User: The target is an AraC family transcriptional regulator from Caballeronia insecticola.

Target sequence: MASFTTFTQRPSINDMRLSIFALDGVFDTGLTALLDTFATANELAALQGFDAAPVEVNLVGVRRRVRTALGFSAMVEPLSAVRQPDWVVVPARHAN

Starting nanobody, numbered sequentially along the chain: EVQLQASGGGLVQPGGSLRLSCAASGIFIPFPYMSWYRQAPGKQREVVATIHRYILILYQDSVEGRFTISRDMAKNTVYLQMNSLKPEDTAVYFCNAGRGLLGRGAYWGQGTQVTVSS

Predicted complex (target, then binder):
């Protein structure tokens, strides 16, 4: 049997880059839920000794700061300051 | 047992600066969130700044631009550099560490008094 089909594995985890693009009015809970999810996944992978690079998570926006729905100033990076992402997520925001 | 040790409070004139620090001990894995809260007499305790690892930094509107939160993950320590202090910054400052935003599932340090008065 010479087949090496790997449907049950993610073969290219080493350069997974995720940008979370925060807009003014972003819901704090949605933003932190995303961050907590990937931070926890990275922690668990490291604790279990998986030989995979962590997901690189960048928090990005139009300016250096974004007003959250709860009224906090969130410090973010401009898109030009981060490597091109594999995925971009735009968390829900409080419109108008 | 997890313990938080806050220090650096004091009396300062308006326009002055202070640097608070808070170290967490009794854990193997650094907390994802570390935060500073403050409570002025007769007021509810409020969040001043939160840092999630090195990625997310949140400030209360009234301190943004004047205060800087930072952390040392290796020392499991959070700092608050407070510049351009105003009398309304007078409060007991508390550090907080946990796995959720806004103190969910968190451990609290003893408070340190900051007084801004001429």
């Amino acid at each position: 049997m010479a087949s090496f089909t790997t449907f049950t594995q993610r073969p290219s985890i080493n350069d997974m880059r995720l940008s979370i693009f925060a807009l003014d009015g972003v819901f704090d809970t949605g933003l932190t839920a995303l961050l907590d999810t990937f931070a926890t996944a990275n922690e668990l992978a490291a604790l279990q000794g998986f030989d995979a690079a962590p997901v690189e998570v960048n928090l990005v926006g139009v300016r250096r700061r974004v007003r959250t729905a709860l009224g906090f100033s969130a410090m973010v990076e401009p898109l030009s300051a981060v490597r091109q992402p594999d995925w971009v997520v735009v968390p829900a925001r409080h419109a108008n | 047992e997890v313990q938080l040790q806050a220090s650096g409070g004091g009396l300062v004139q308006p326009g002055g600066s202070l640097r608070l620090s808070c170290a967490a001990s009794g854990i193997f894995i650094p907390f994802p969130y570390m935060s500073w809260y403050r409570q002025a007499p007769g007021k509810q305790r409020e969040v001043v700044a939160t840092i999630h690892r090195y990625i997310l930094i949140l400030y209360q509107d009234s301190v943004e631009g004047r205060f800087t939160i930072s952390r040392d993950m290796a020392k499991n320590t959070v700092y608050l550099q407070m510049n351009s202090l105003k009398p309304e910054d007078t409060a007991v400052y508390f550090c907080n560490a946990g796995r959720g935003l806004l103190g969910r599932g968190a451990y609290w340090g003893q408070g340190t008094q900051v007084t801004v008065s001429s």

Expert: Every structure and effect described here comes from computational prediction, not from measurement.

User: What does H52→F/L56→T in the binder's CDR2 do?

Expert: Predicted affinity falls sharply. In the starting design, both residues rest against the target's helical L35, and H52 also hydrogen-bonds to target D36. The variant has no reliable docked position, and the loss cannot be assigned to either edit from this pair alone. The starting design remains the current lead.

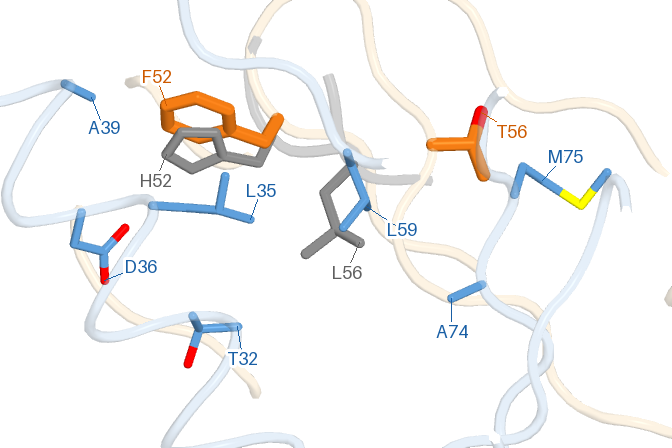
H52→F/L56→T laid onto the earlier pose near target L35 and D36, with old side chains gray, new ones orange and target residues blue. Throughout, dashed lines are the polar contacts of just the one model drawn; a bond that most other predictions lack is treated as absent in the text.

User: What about G100→P in CDR3?

Expert: The predicted effect is negative, so the edit is dropped. G100 has no steady contact with the target, yet with proline the binder's placement becomes uncertain. Proline restricts the backbone and may exclude a loop shape that glycine allows.

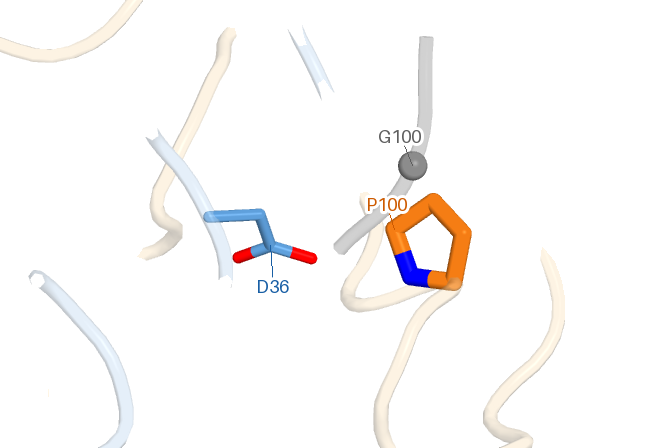
G100→P near target D36.

User: And I57→L/L58→I in CDR2?

Expert: This pair is predicted to destabilize the complex severely and is not kept. Binder I57 lies against target M75 and shares a backbone hydrogen bond with it, while L58 covers target F72 and A74. The variant cannot be placed with confidence. Both edits only move a side-chain branch, which suggests that shape matters at one or both positions.

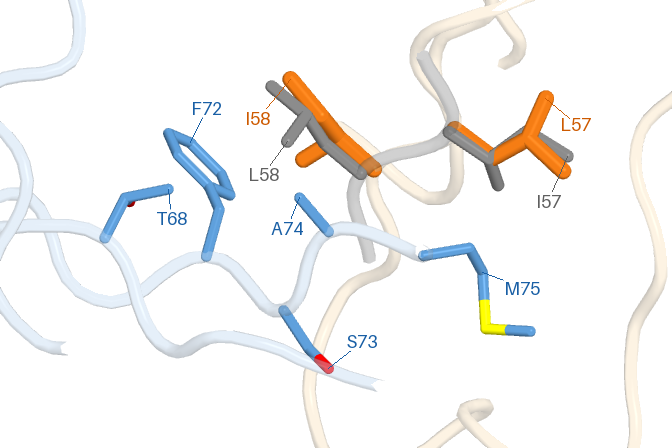
I57→L/L58→I beside target F72, A74 and M75.

User: How does Y54→S in CDR2 fare?

Expert: Predicted affinity rises, and this variant becomes the current lead. Neither tyrosine nor serine touches the target consistently, so the contacts do not explain the gain. A small polar residue may suit the loop's conformation better.

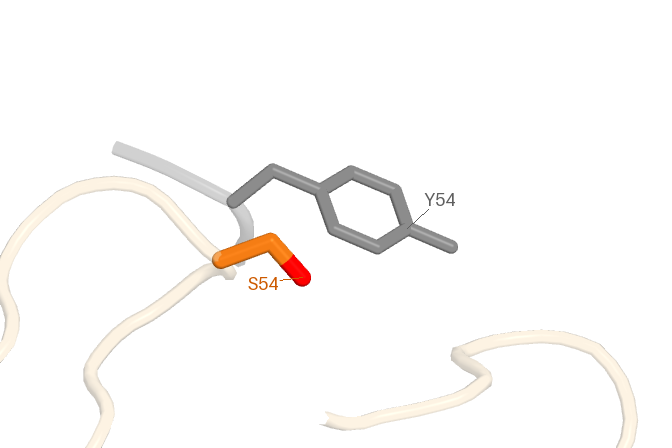
Y54→S, with no target residue close enough to be drawn.

User: What happens with F31→Y/I57→L?

Expert: The variant is expected to be a stronger binder, and both edits pass into the current lead. Binder position 31, in CDR1, makes no steady contact with either ring. L57 keeps isoleucine's backbone hydrogen bond and packing with target M75, and L101 in CDR3 gains a contact with target L70. Neither edit can be credited alone, but leucine evidently can fit at 57, casting suspicion on L58→I in the earlier pair.

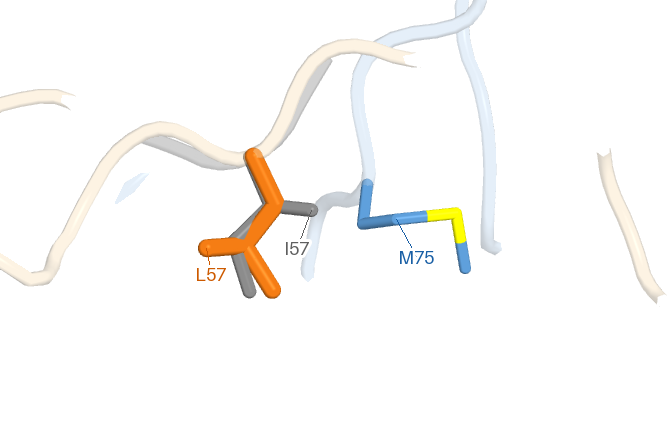
I57→L beside target M75.

User: What does Y33→R in CDR1 do?

Expert: It is predicted to be advantageous and joins the current lead. Binder Y33 packs against target T32 and hydrogen-bonds to it, whereas arginine finds no steady partner. Binder R53 gains contact with target L35, but the binder's L56, L101 and L102 lose theirs with target L59, L70 and F72, respectively. These changes offer no clear explanation, though extra positive charge may suit a surface carrying the target's D28 and D36.

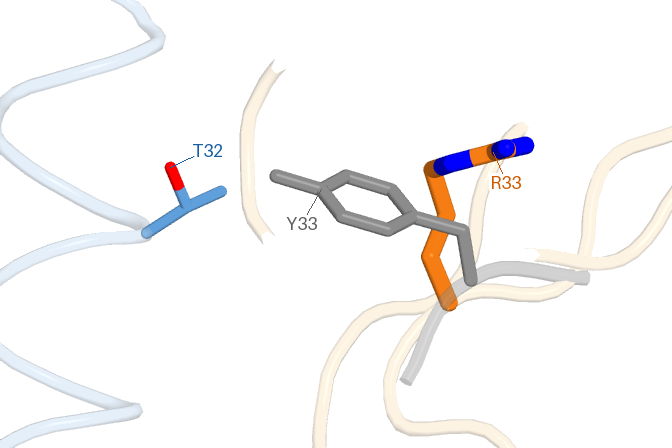
Y33→R near target T32.

User: How about L56→T alone?

Expert: Predicted affinity drops steeply, so leucine stays. Binder L56 nestles against target L31 and L35, and with threonine no dependable pose emerges. The shorter, more polar side chain probably cannot cover this hydrophobic patch. This edit could account for the loss with H52→F/L56→T.

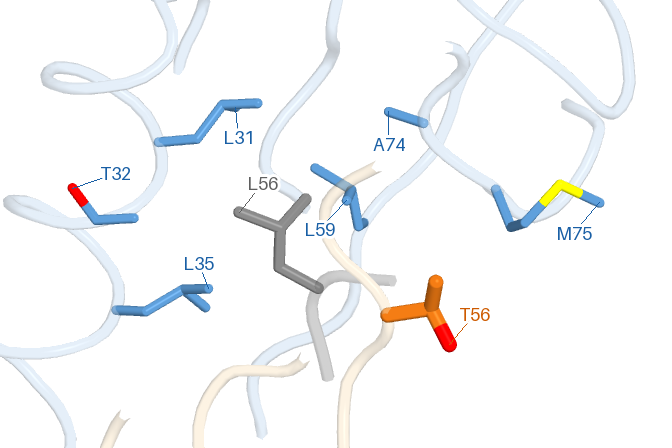
L56→T laid onto the earlier pose near target L31 and L35.

User: And L58→I alone?

Expert: This is expected to be a much weaker binder, and the current lead stands. Binder L58 touches target F72 and A74, while isoleucine touches only F72. A new contact between binder L56 and target L59 does not compensate. Isoleucine is similarly hydrophobic but branches closer to the backbone, which may fit poorly against the target's strand.

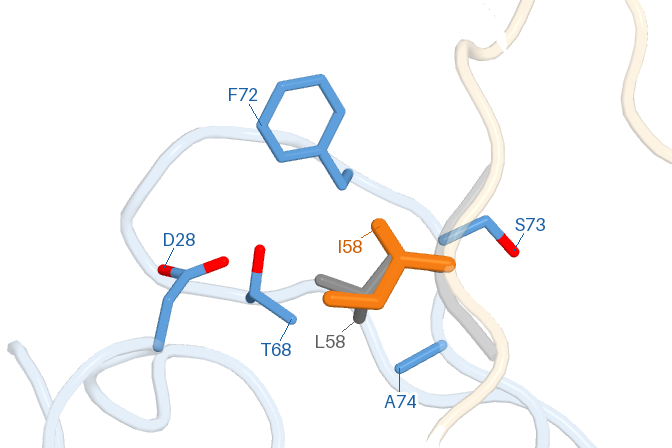
L58→I beside target F72 and A74.

User: What does L58→I/G100→P give?

Expert: The combination is predicted to be highly damaging and is discarded. In the current lead, L58 sits on target F72 and A74, and G100 just grazes target D36. The variant has no trustworthy pose. Each edit is unfavorable separately, and nothing suggests that one rescues the other.

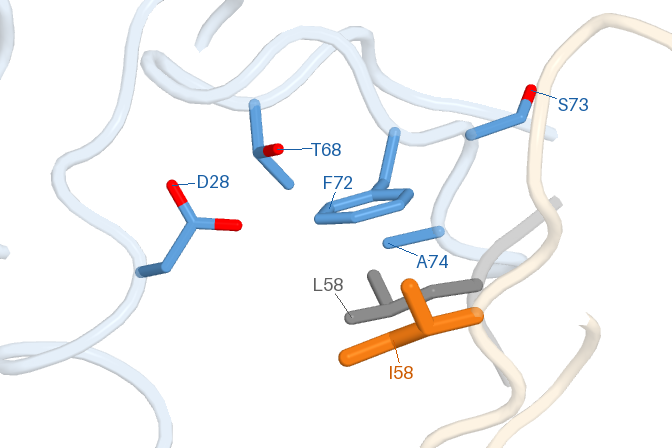
L58→I, from the L58→I/G100→P variant, near target F72 and A74.

User: What about H52→F alone?

Expert: It is predicted to be tolerated, with no clear gain, so the current lead keeps histidine. Binder H52 packs against target T32 and L35 and hydrogen-bonds to D36. Phenylalanine loses that bond but packs against all three. The hydrogen bond therefore seems dispensable when a ring fills the space.

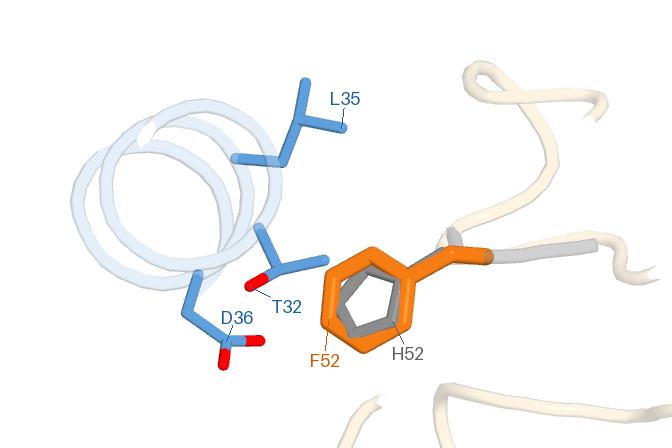
H52→F beside target T32, L35 and D36.

User: How does G105→T in CDR3 compare?

Expert: Predicted affinity is essentially unchanged, and the edit is not carried forward. Neither residue makes steady contact with the target, and this part of the loop appears to have room for a small side chain.

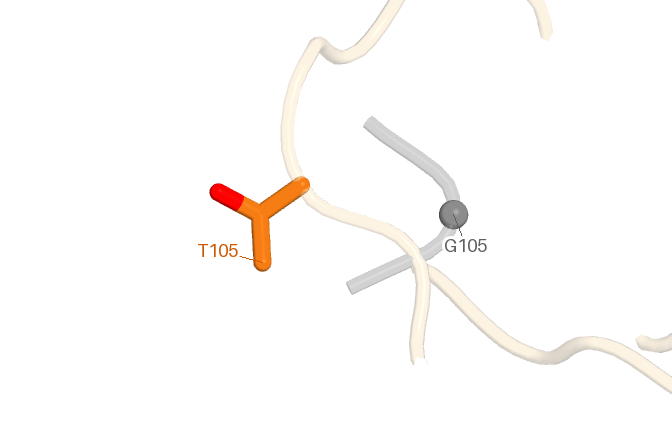
G105→T with the old binder laid onto the new pose and no target residue close enough to be drawn.

User: And H52→F/L58→I together?

Expert: The predicted effect is strongly negative, leaving the current lead in place. F52 again packs against target T32, L35 and D36, and this time I58 reaches both F72 and A74. Elsewhere, binder I55 gains target V57, and L102 gains target L70 and F72, while the framework's V47 and E64 lose their packing on target F72 and S73, respectively.

Since H52→F is neutral alone, L58→I is the likely cause. Isoleucine is unfavorable even when it touches A74, so it may shift how the binder sits along the strand.

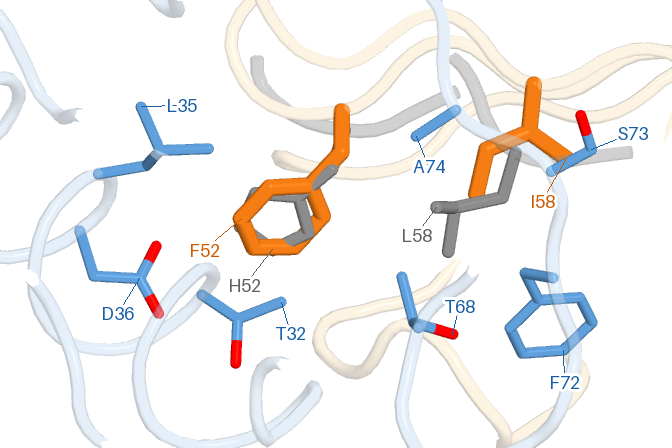
H52→F/L58→I beside target T32, L35, D36, F72 and A74.

User: What does I55→F in CDR2 do?

Expert: It is predicted to destabilize the complex greatly, so isoleucine is retained. Binder I55 leans on target L35, and the phenylalanine variant yields no convincing docked arrangement. Both residues are hydrophobic, so the larger, rigid ring may be a poor fit for the space.

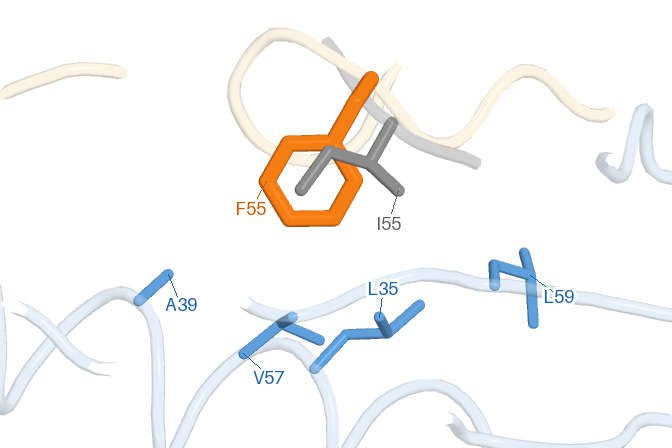
I55→F near target L35, A39, V57 and L59.

User: What about R53→F in CDR2?

Expert: Predicted affinity falls a long way, and the edit is rejected. Binder R53 lies along target L35, D36 and A39 and forms salt bridges with D36 and E43. Phenylalanine still touches D36 and A39 but loses L35 and both salt bridges. This acidic stretch of helix appears to favor a long, positively charged partner.

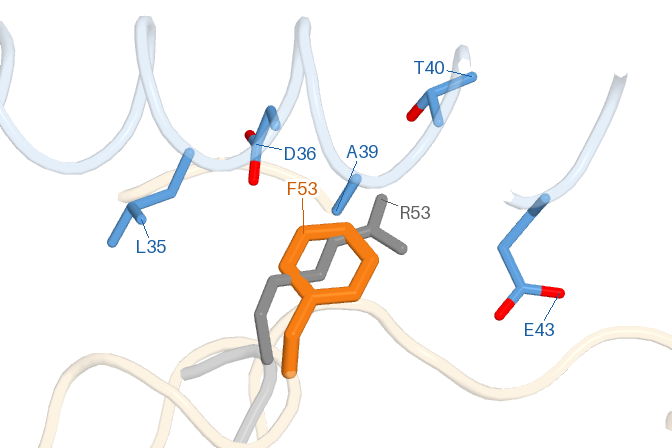
R53→F beside target L35, D36, A39 and E43.

User: How does L56→T/G100→P fare?

Expert: A far weaker binder is expected, and neither edit is kept. The pair replaces the leucine that covers target L31 and L35 and stiffens CDR3 where it brushes target D36. The binder's position becomes uncertain, as it does with either edit alone.

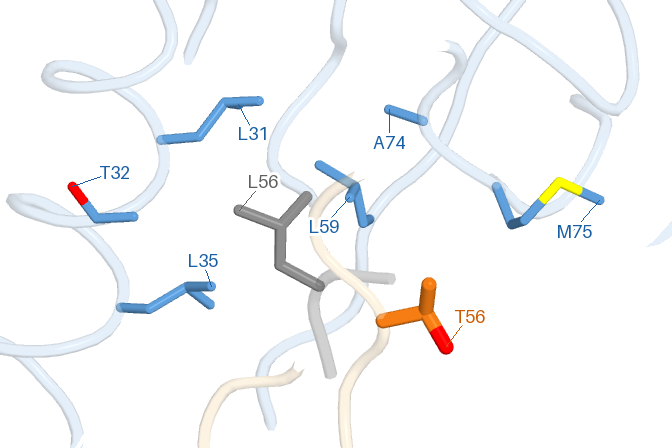
L56→T, from the L56→T/G100→P variant, laid onto the earlier pose near target L31 and L35.

User: And H52→R?

Expert: This edit is predicted to be damaging, so histidine stays. Arginine keeps the contact with target T32 and replaces the hydrogen bond to D36 with a salt bridge, but both it and neighboring binder R53 lose contact with target L35. Given that phenylalanine is tolerated, packing a ring against L35 seems to matter more here than pairing charges with D36.

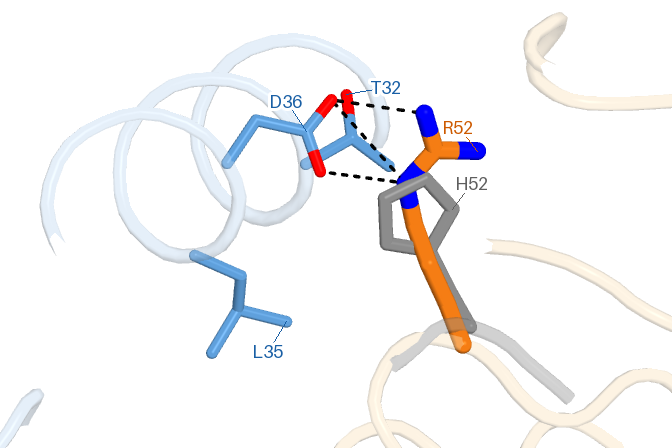
H52→R beside target T32, L35 and D36.

User: What does Y59→F in CDR2 do?

Expert: The predicted effect is neutral, and the current lead is unchanged. Both residues pack against target M75 and form a backbone hydrogen bond with target S73. Neither interaction needs the tyrosine hydroxyl, which probably explains why removing it matters little.

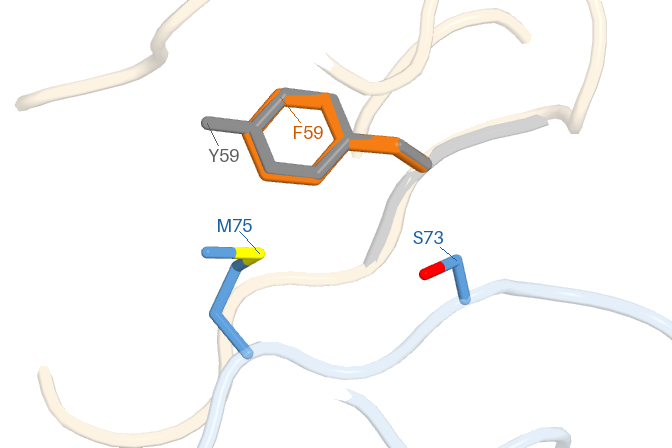
Y59→F beside target S73 and M75.

User: Which design is best overall?

Expert: It is the one carrying F31→Y/Y33→R/Y54→S/I57→L. It is expected to be a much stronger binder than the starting design, and its interface is predicted with confidence.

Final sequence: EVQLQASGGGLVQPGGSLRLSCAASGIFIPYPRMSWYRQAPGKQREVVATIHRSILLLYQDSVEGRFTISRDMAKNTVYLQMNSLKPEDTAVYFCNAGRGLLGRGAYWGQGTQVTVSS

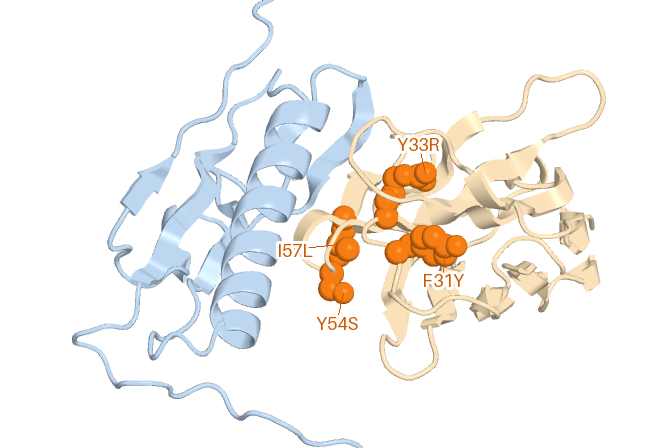
The whole final complex, with the target pale blue, the binder pale orange and side chains that differ from the start shown as orange spheres.

User: What does this target want from a binder?

Expert: The predictions favor a CDR2 that spans the target's helix and strand. Against the helix, they favor a ring at binder position 52, either histidine or phenylalanine, and arginine at 53 to pair with target D36 and E43. Binder I55 and L56 supply aliphatic packing on target L35, with L56 also covering L31.

Along the strand, binder positions 57 and 59 make backbone hydrogen bonds to target M75 and S73. Leucine fits at 57, and tyrosine or phenylalanine at 59. Between them, the predictions strongly prefer leucine at 58, against target F72 and A74.

The framework adds V47 on target F72 and salt bridges from D61 and E64 to target R67 and R65, while CDR3's L101 rests on target T32 and A33. No variant tests these four binder positions.

Outside the steady contacts, the predictions favor serine at binder position 54 and arginine at 33, and support tyrosine at 31 only together with L57. They argue against arginine at 52, phenylalanine at 53 or 55, threonine at 56, isoleucine at 58 and proline at 100.